# Side-chain requirements of a nanobody interface on a Microbacteriaceae DNA-binding protein

A surface made largely of loops poses a chemical problem for a binder: its exposed backbone groups must exchange water for suitably placed hydrogen-bond partners, while its nonpolar patches must be covered without crowding. The site examined here, on a DNA-binding protein from Microbacteriaceae, mixed prolines, glycines and tryptophans with charged residues. Every structure and binding outcome below was computed, and none was measured.

Target sequence: MPEPVDFGAEVAAVVRAIPPAHVMTYGDVAAVLGSRASRAVGKVMAHEGSDLPWWRVVRSGGLPPVHHEARALEQYRVEGTPLRWSRDGASWRLDMRRARWSPSGDGWTDDGPPDEPDEPDGLGG

Starting nanobody: EVQLVESGGGLVQTGDSLRLSCAASGSIGIIGEMAWFRQAPGKQRELVARVTDALLPYYADFAKVRFTISRDTAKQTVYLQMSSLRPEDTAVYYCAVKIRGRSYWGQGTQVTVSS

Here is the predicted structure of the unmutated complex.
């Protein structure tokens, strides 16, 4: 249903449920609400996102919100959100295999050795 | 390293209740989700219930009515209250947590429900 009575409130509820160190794409949020309109989710985030964990909603392919990359990175480091760094360390994106979250709980996997990175500062323990 | 200690399993009769507990310890970052899975003989492991750091629960269809997941954030412990147990609930129940996008699993605790 693309136009529920309070679409913004529904978007906010989904976004607030995303746990720390996890993300959803704009499309993921839209799909949870039965909508194909990820742009509508983007509009809600732009309008009402300041009180939400906005860094946990990302673009396809694990790209952080446009114009807020440095601020998002600060949050990802605080929360320990898995990132993938380029070979030279100059660029990064979200490690979607590990960070992507679903309210239905279907994202539980064993993330095996290839993503046990020597990441700077981000490792637990 | 993260360690998970499950307890509360055992042998009970049809219609009984049982409460499982799982405490997380070790080098712990923020635990984003805590969950219970089960694996019956000859079957694949399946989600029973999951609860987020915001205490938002999710239940598999078979668990929605009879089971309740809860979480004590101060103790880093997740519980599964199981009611009206049936022989088909017989399984090894596994605790799982997500920390920094990684899943960690307990050793499992056996629940056996007799007729």
């Amino acid at each position: 249903m693309p136009e529920p009575v309070d679409f913004g409130a529904e978007v906010a509820a989904v976004v607030r449920a995303i746990p720390p160190a996890h993300v959803m794409t704009y499309g993921d949020v839209a799909a949870v609400l039965g909508s194909r309109a990820s742009r509508a989710v983007g509009k809600v985030m732009a309008h009402e996102g300041s009180d939400l964990p906005w860094w946990r909603v990302v673009r396809s392919g694990g790209l952080p919100p446009v114009h807020h990359e440095a601020r998002a990175l600060e949050q990802y480091r605080v929360e320990g959100t898995p990132l993938r760094w380029s070979r030279d360390g100059a660029s990064w994106r979200l490690d979607m295999r590990r960070a992507r979250w679903s309210p239905s709980g279907d994202g539980w996997t064993d993330d095996g050795p290839p993503d046990e990175p020597d990441e700077p500062d981000g490792l637990g323990g | 390293e993260v360690q998970l200690v499950e307890s509360g399993g055992g042998l009970v009769q049809t219609g009984d209740s049982l409460r499982l507990s799982c405490a997380a310890s070790g080098s712990i970052g923020i635990i984003g989700e805590m969950a219970w899975f089960r694996q019956a003989p000859g079957k694949q492991r399946e989600l029973v219930a999951r609860v987020t750091d915001a205490l938002l629960p999710y239940y598999a269809d078979f668990a929605k009515v009879r089971f309740t997941i809860s979480r004590d954030t101060a103790k880093q412990t997740v519980y599964l209250q199981m009611s009206s147990l049936r022989p088909e609930d017989t399984a090894v129940y596994y605790c799982a947590v997500k920390i920094r996008g990684r899943s960690y699993w307990g050793q499992g605790t056996q629940v056996t429900v007799s007729s």

Residues were numbered sequentially along each chain, without an antibody numbering scheme. All edits were made in the binder, and each mutant was built from and compared with the best design so far.

1. R50K, in CDR2, was predicted to strengthen binding. The arginine had hydrogen-bonded to the backbone of target P103, whereas the lysine reached the backbone of target S102 and S104. Its compact ammonium group may have fitted among this loop's carbonyls better than a broad guanidinium. K50 was carried forward.

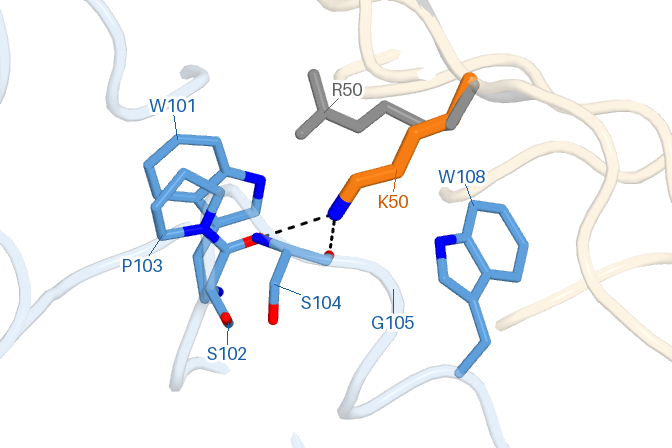
R50K beside target S102, P103 and S104, with the old side chain gray, the new one orange and target residues blue. Throughout, dashed lines are the polar contacts of just the one model drawn; the text follows the consensus of the predictions, so the two can differ.

2. G101R, in CDR3, scored far below the best design so far. The glycine had only grazed target H22, P82 and R98, and the mutant could not be placed reliably on the target. The position may have lacked room for a side chain or required glycine's backbone flexibility.

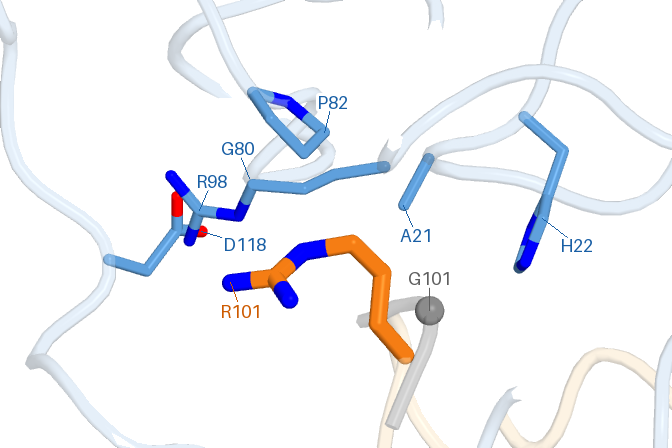
G101R near target H22, P82 and R98.

3. With G32S/K98R, in CDR1 and CDR3, the modelled interface improved greatly. Where glycine had skimmed target P19, serine packed against it and hydrogen-bonded to the backbone of target P20. The new arginine kept the lysine's packing on target W108, lay against target H22, and bonded to the backbone of target R98 in place of G107. Binder R45 also gained a salt bridge to target D110. Both edits were retained, although this mutant could not separate their contributions.

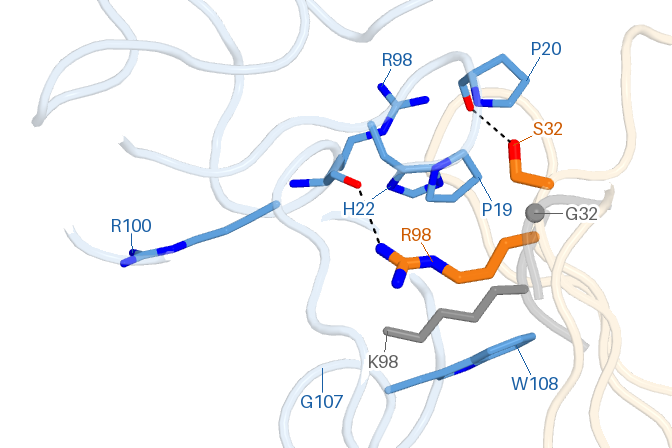
G32S/K98R with target P19, P20, H22, R98 and W108.

4. Y58F, in CDR2, left predicted binding essentially unchanged. Either ring rested on target S104 and G105, suggesting that the hydroxyl contributed little. Binder R45 and W105 lost their contacts with target D110 at no evident net cost. The tyrosine stayed.

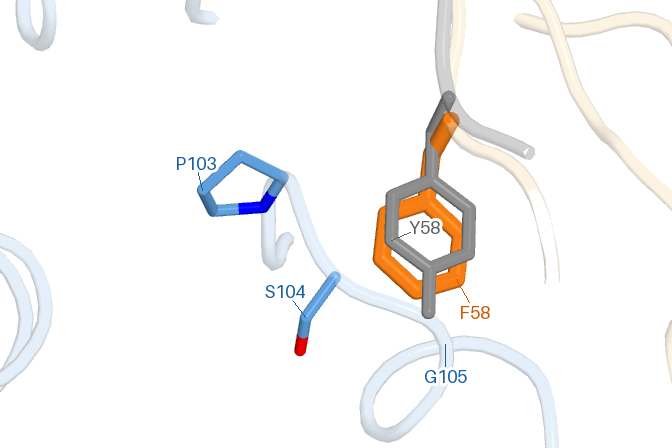
Y58F beside target S104 and G105.

5. The CDR3 mutant R100T was predicted to bind much worse. Threonine still packed on target G80, but the hydrogen bond from this position's backbone to target R98 disappeared. Arginine's length or charge may have helped to position the loop, something a short, branched residue would do poorly.

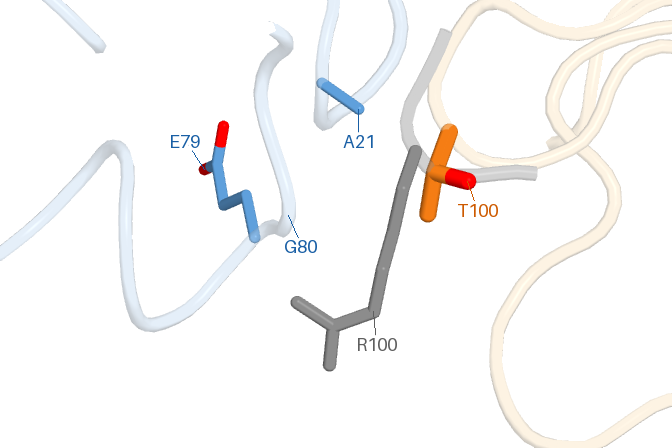
R100T near target E79 and G80.

6. L56I/Y58F, both in CDR2, scored above the best design so far. Isoleucine packed on target A17, which leucine had scarcely reached, and the ring at binder position 58 moved from target S104 and G105 onto W101 and P103, more natural partners for a phenyl group. Binder L47 and K50 gained packing on target G105 and P103, respectively. Since Y58F alone had been neutral, the gain probably came from I56 or from the pairing. Both edits were carried forward.

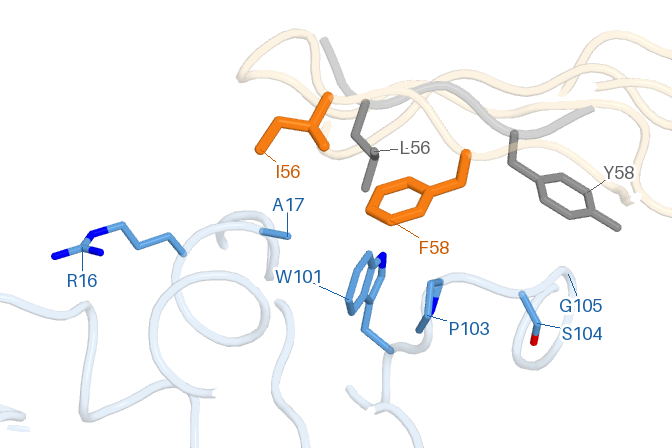
L56I/Y58F with target A17, W101, P103, S104 and G105.

7. S32L, in CDR1, caused the modelled interface to deteriorate sharply. Serine had fitted against target P19 while bonding to the backbone of target P20, and with leucine no dependable binding arrangement emerged. The larger side chain, which has no hydroxyl, probably crowded these rigid prolines.

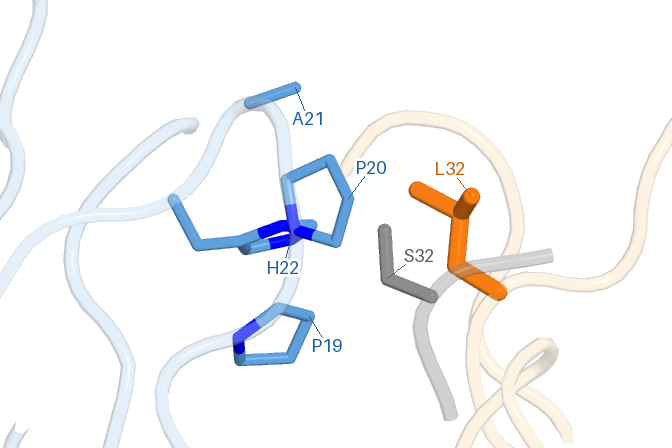
S32L beside target P19 and P20.

8. G101D, in CDR3, was predicted to weaken binding substantially. Aspartate turned a glancing contact with target R98 into packing and a salt bridge, but binder I30 left target P20, and binder R98 lost target H22 and its bond to the backbone of target R98. As both charges had now fared badly here, the glycine's small size or flexibility seemed to matter more than electrostatics.

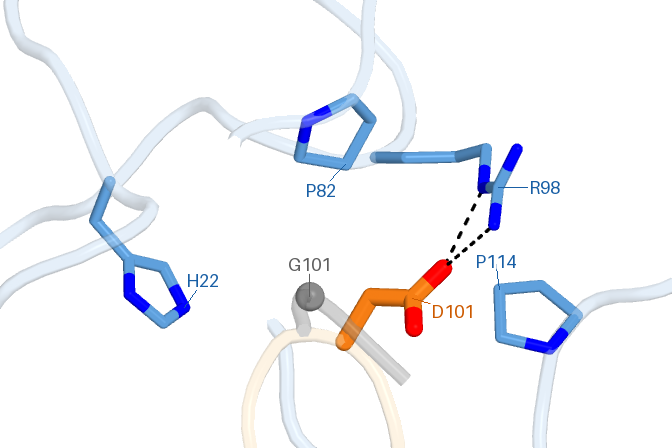
G101D near target H22, P82 and R98.

9. The CDR2 pair D53M/F58W scored far below the best design so far. Methionine preserved the aspartate's packing on target P20, but tryptophan lay on target S104 and G105 instead of W101 and P103. The nanobody shifted, and binder I30 and S32 both lost their hold on target P20. Added bulk at either position could have been responsible.

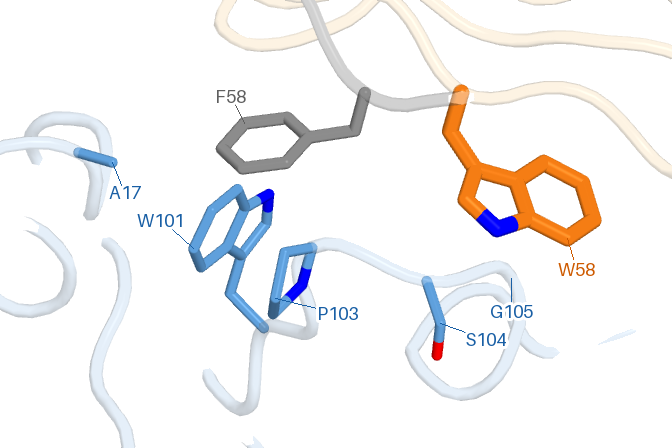
F58W with target W101, P103, S104 and G105.

10. F58S, in CDR2, was predicted to bind far worse. Serine formed a hydrogen bond to the backbone of target P103 but gave up the ring's packing on target W101 and P103. An exposed polar bond, competing with water, was presumably poor compensation for that nonpolar cover.

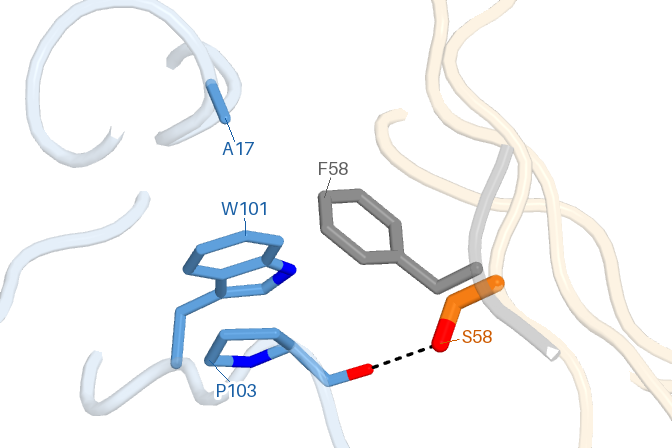
F58S beside target W101 and P103.

11. R102K, in CDR3, scored about level with the best design so far. Arginine had made a salt bridge to target D115 while packing against the like-charged target R98; lysine merely brushed target R98 and D111. Attraction and repulsion may have been lost together, leaving little net change. The arginine was kept.

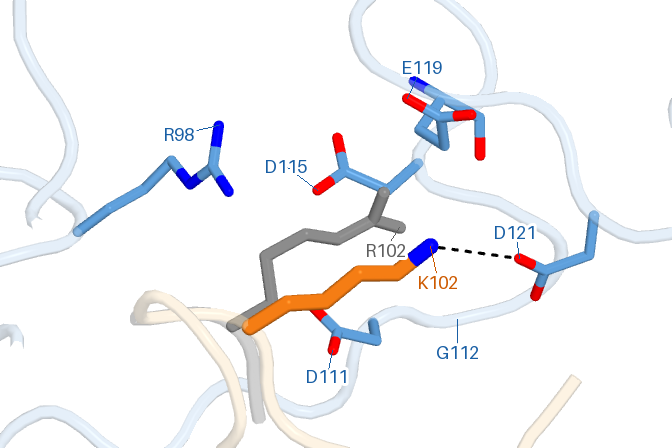
R102K near target R98, D111 and D115.

12. With I56L/S103E, in CDR2 and CDR3, the modelled interface deteriorated. Glutamate kept the serine's packing and hydrogen bond at target T109 and added contact with target W108. Leucine, however, largely withdrew from target A17, and binder F58 slid from target W101 and P103 back to S104 and G105. This supported the idea that I56 helped to seat the ring, although placing an acid near the target's aspartates could also have been costly.

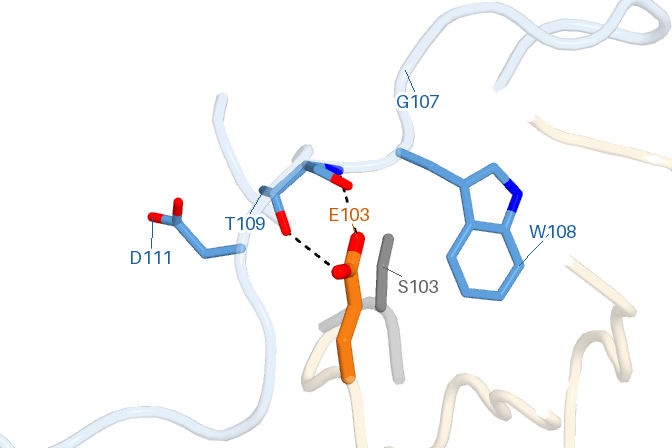
S103E with target W108, T109 and D111.

13. I30L/S103G, in CDR1 and CDR3, was predicted to weaken binding. Leucine packed on target P20 as isoleucine had, whereas glycine lost the serine's packing and its hydrogen bond to the backbone of target T109. That loss was the more visible explanation, but neither edit was tested alone.

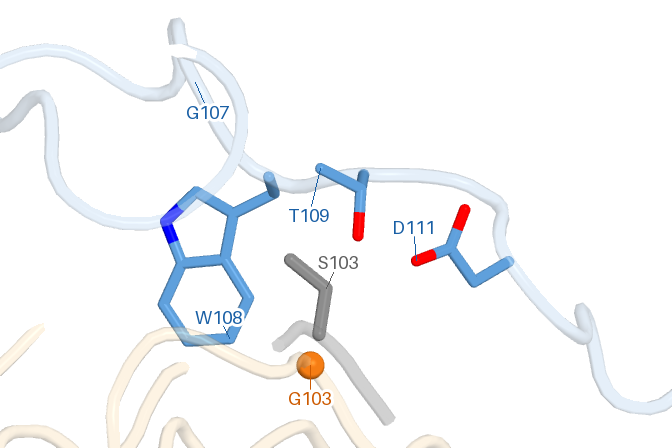
S103G beside target W108 and T109.

14. The CDR2 reversion K50R was predicted to bind worse. Arginine bonded to the backbone of target S102 and P103, rather than S102 and S104, and took up packing on target G105, which binder L47 lost. In agreement with the first mutant, the slimmer lysine appeared to suit this loop better.

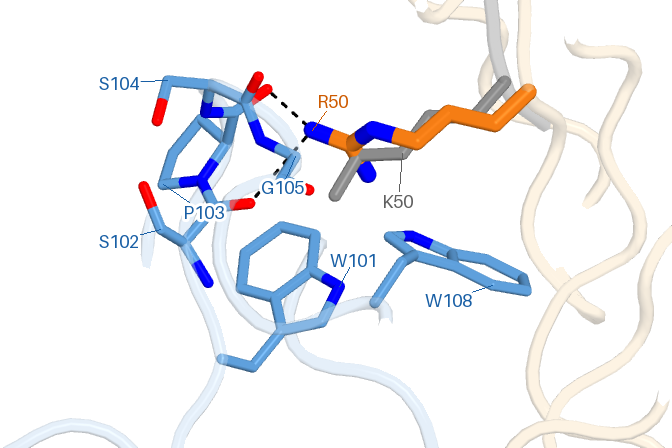
K50R with target S102, P103, S104 and G105.

15. D53S/R100I, in CDR2 and CDR3, scored far below the best design so far. The original residues had packed on target P20 and G80, respectively, and the mutant yielded no trustworthy complex. Given the result for R100T, another branched replacement of the arginine might have sufficed, although a cost from D53S could not be excluded.

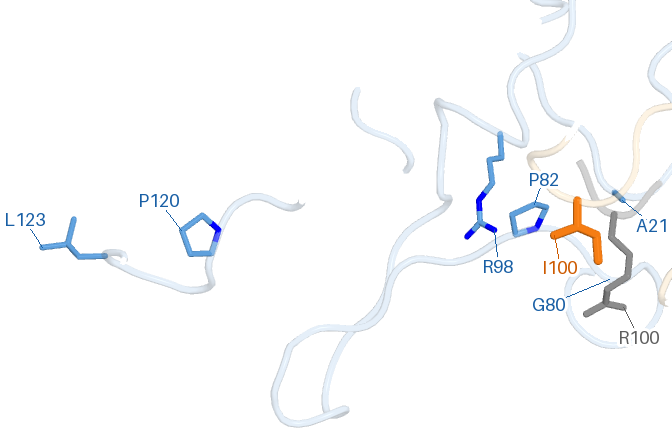
R100I near target A21, G80 and P82.

16. The modelled interface deteriorated with A96V/R102K, both in CDR3. Valine, like alanine, packed on target W108, but binder W105 lost contact with that ring. Lysine stayed near target R98 without the salt bridge to target D115. Because R102K alone had been neutral, crowding by valine was the likelier cause.

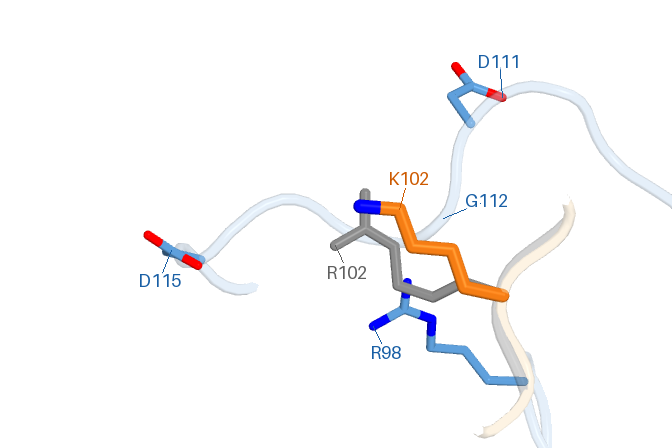
R102K beside target R98 and D115.

17. A96K/V97I, in CDR3, was predicted to weaken binding severely. Alanine had sat directly against target W108, which valine only grazed, and no reliable placement was found for the mutant. A long, charged lysine plausibly obstructed the space for the indole ring, though its effect was not separated from that of I97.

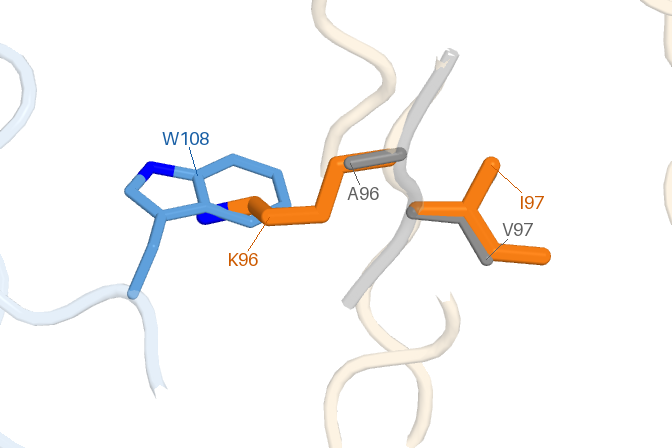
A96K/V97I, overlaid on the earlier design's pose, beside target W108.

18. S32N/A96F, in CDR1 and CDR3, scored far below the best design so far. The model settled on no credible arrangement to replace the serine's contacts with target P19 and P20 or the alanine's with target W108. Both edits enlarged positions that had already appeared cramped, so either could have explained the result.

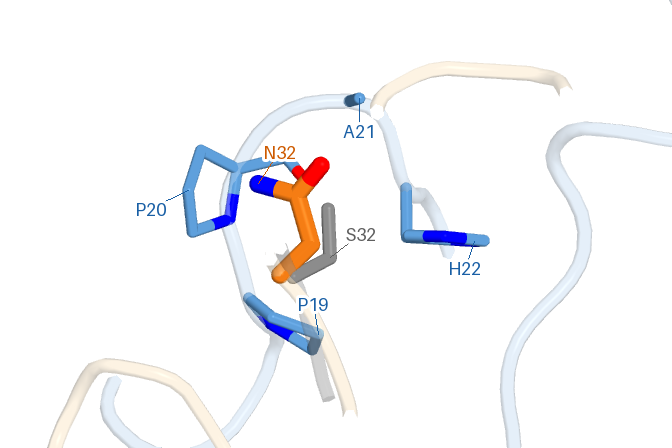
S32N, overlaid on the earlier design's pose, near target P19 and P20.

19. The CDR3 reversion R98K made no appreciable difference to predicted binding. Lysine retained packing on target H22 and W108 and the hydrogen bond to the backbone of target G107, while those to target R98 and R100 were lost. This suggested that G32S had supplied much of the third mutant's gain, although the background had since changed. The arginine remained.

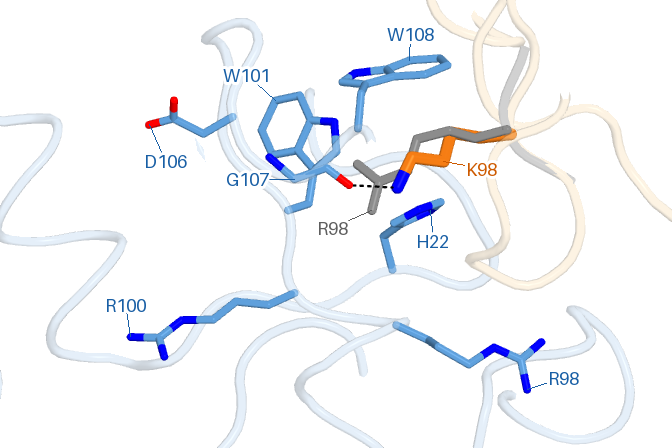
R98K with target H22, R98, R100, G107 and W108.

The best design overall was the sixth mutant, which carried G32S/R50K/L56I/Y58F/K98R. It was predicted to bind far better than the starting nanobody, and its interface was modelled with confidence.

Final sequence: EVQLVESGGGLVQTGDSLRLSCAASGSIGIISEMAWFRQAPGKQRELVAKVTDALIPFYADFAKVRFTISRDTAKQTVYLQMSSLRPEDTAVYYCAVRIRGRSYWGQGTQVTVSS

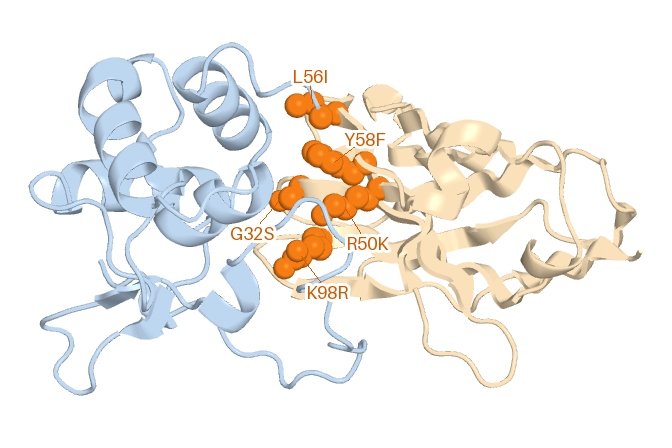
The whole final complex, with the target pale blue, the binder pale orange and side chains differing from the start as orange spheres.

Taken together, the predictions favored close packing around the target's tryptophans and prolines, with hydrogen bonds to its exposed backbone. Target W108 was enclosed by binder E33, A35, F37, A96, R98 and W105; among these, position 96 appeared to need a small side chain, while position 98 accepted either arginine or lysine. Target P19 and P20 were best met by a small hydroxyl-bearing residue at binder position 32, flanked by I30 and D53. Along target W101 to S104, the models preferred lysine at binder position 50 and phenylalanine at 58, accompanied by isoleucine at 56 against target A17. In CDR3, they favored keeping R100 on target G80, glycine at 101 and, less certainly, serine at 103 against target T109.

The changes predicted to be harmful included enlarging binder residues 32, 96 or 101, shortening R100 and removing the ring at 58. Salt bridges were a poor guide: one was lost without net penalty at binder position 102, and one gained at 101 accompanied much weaker predicted binding.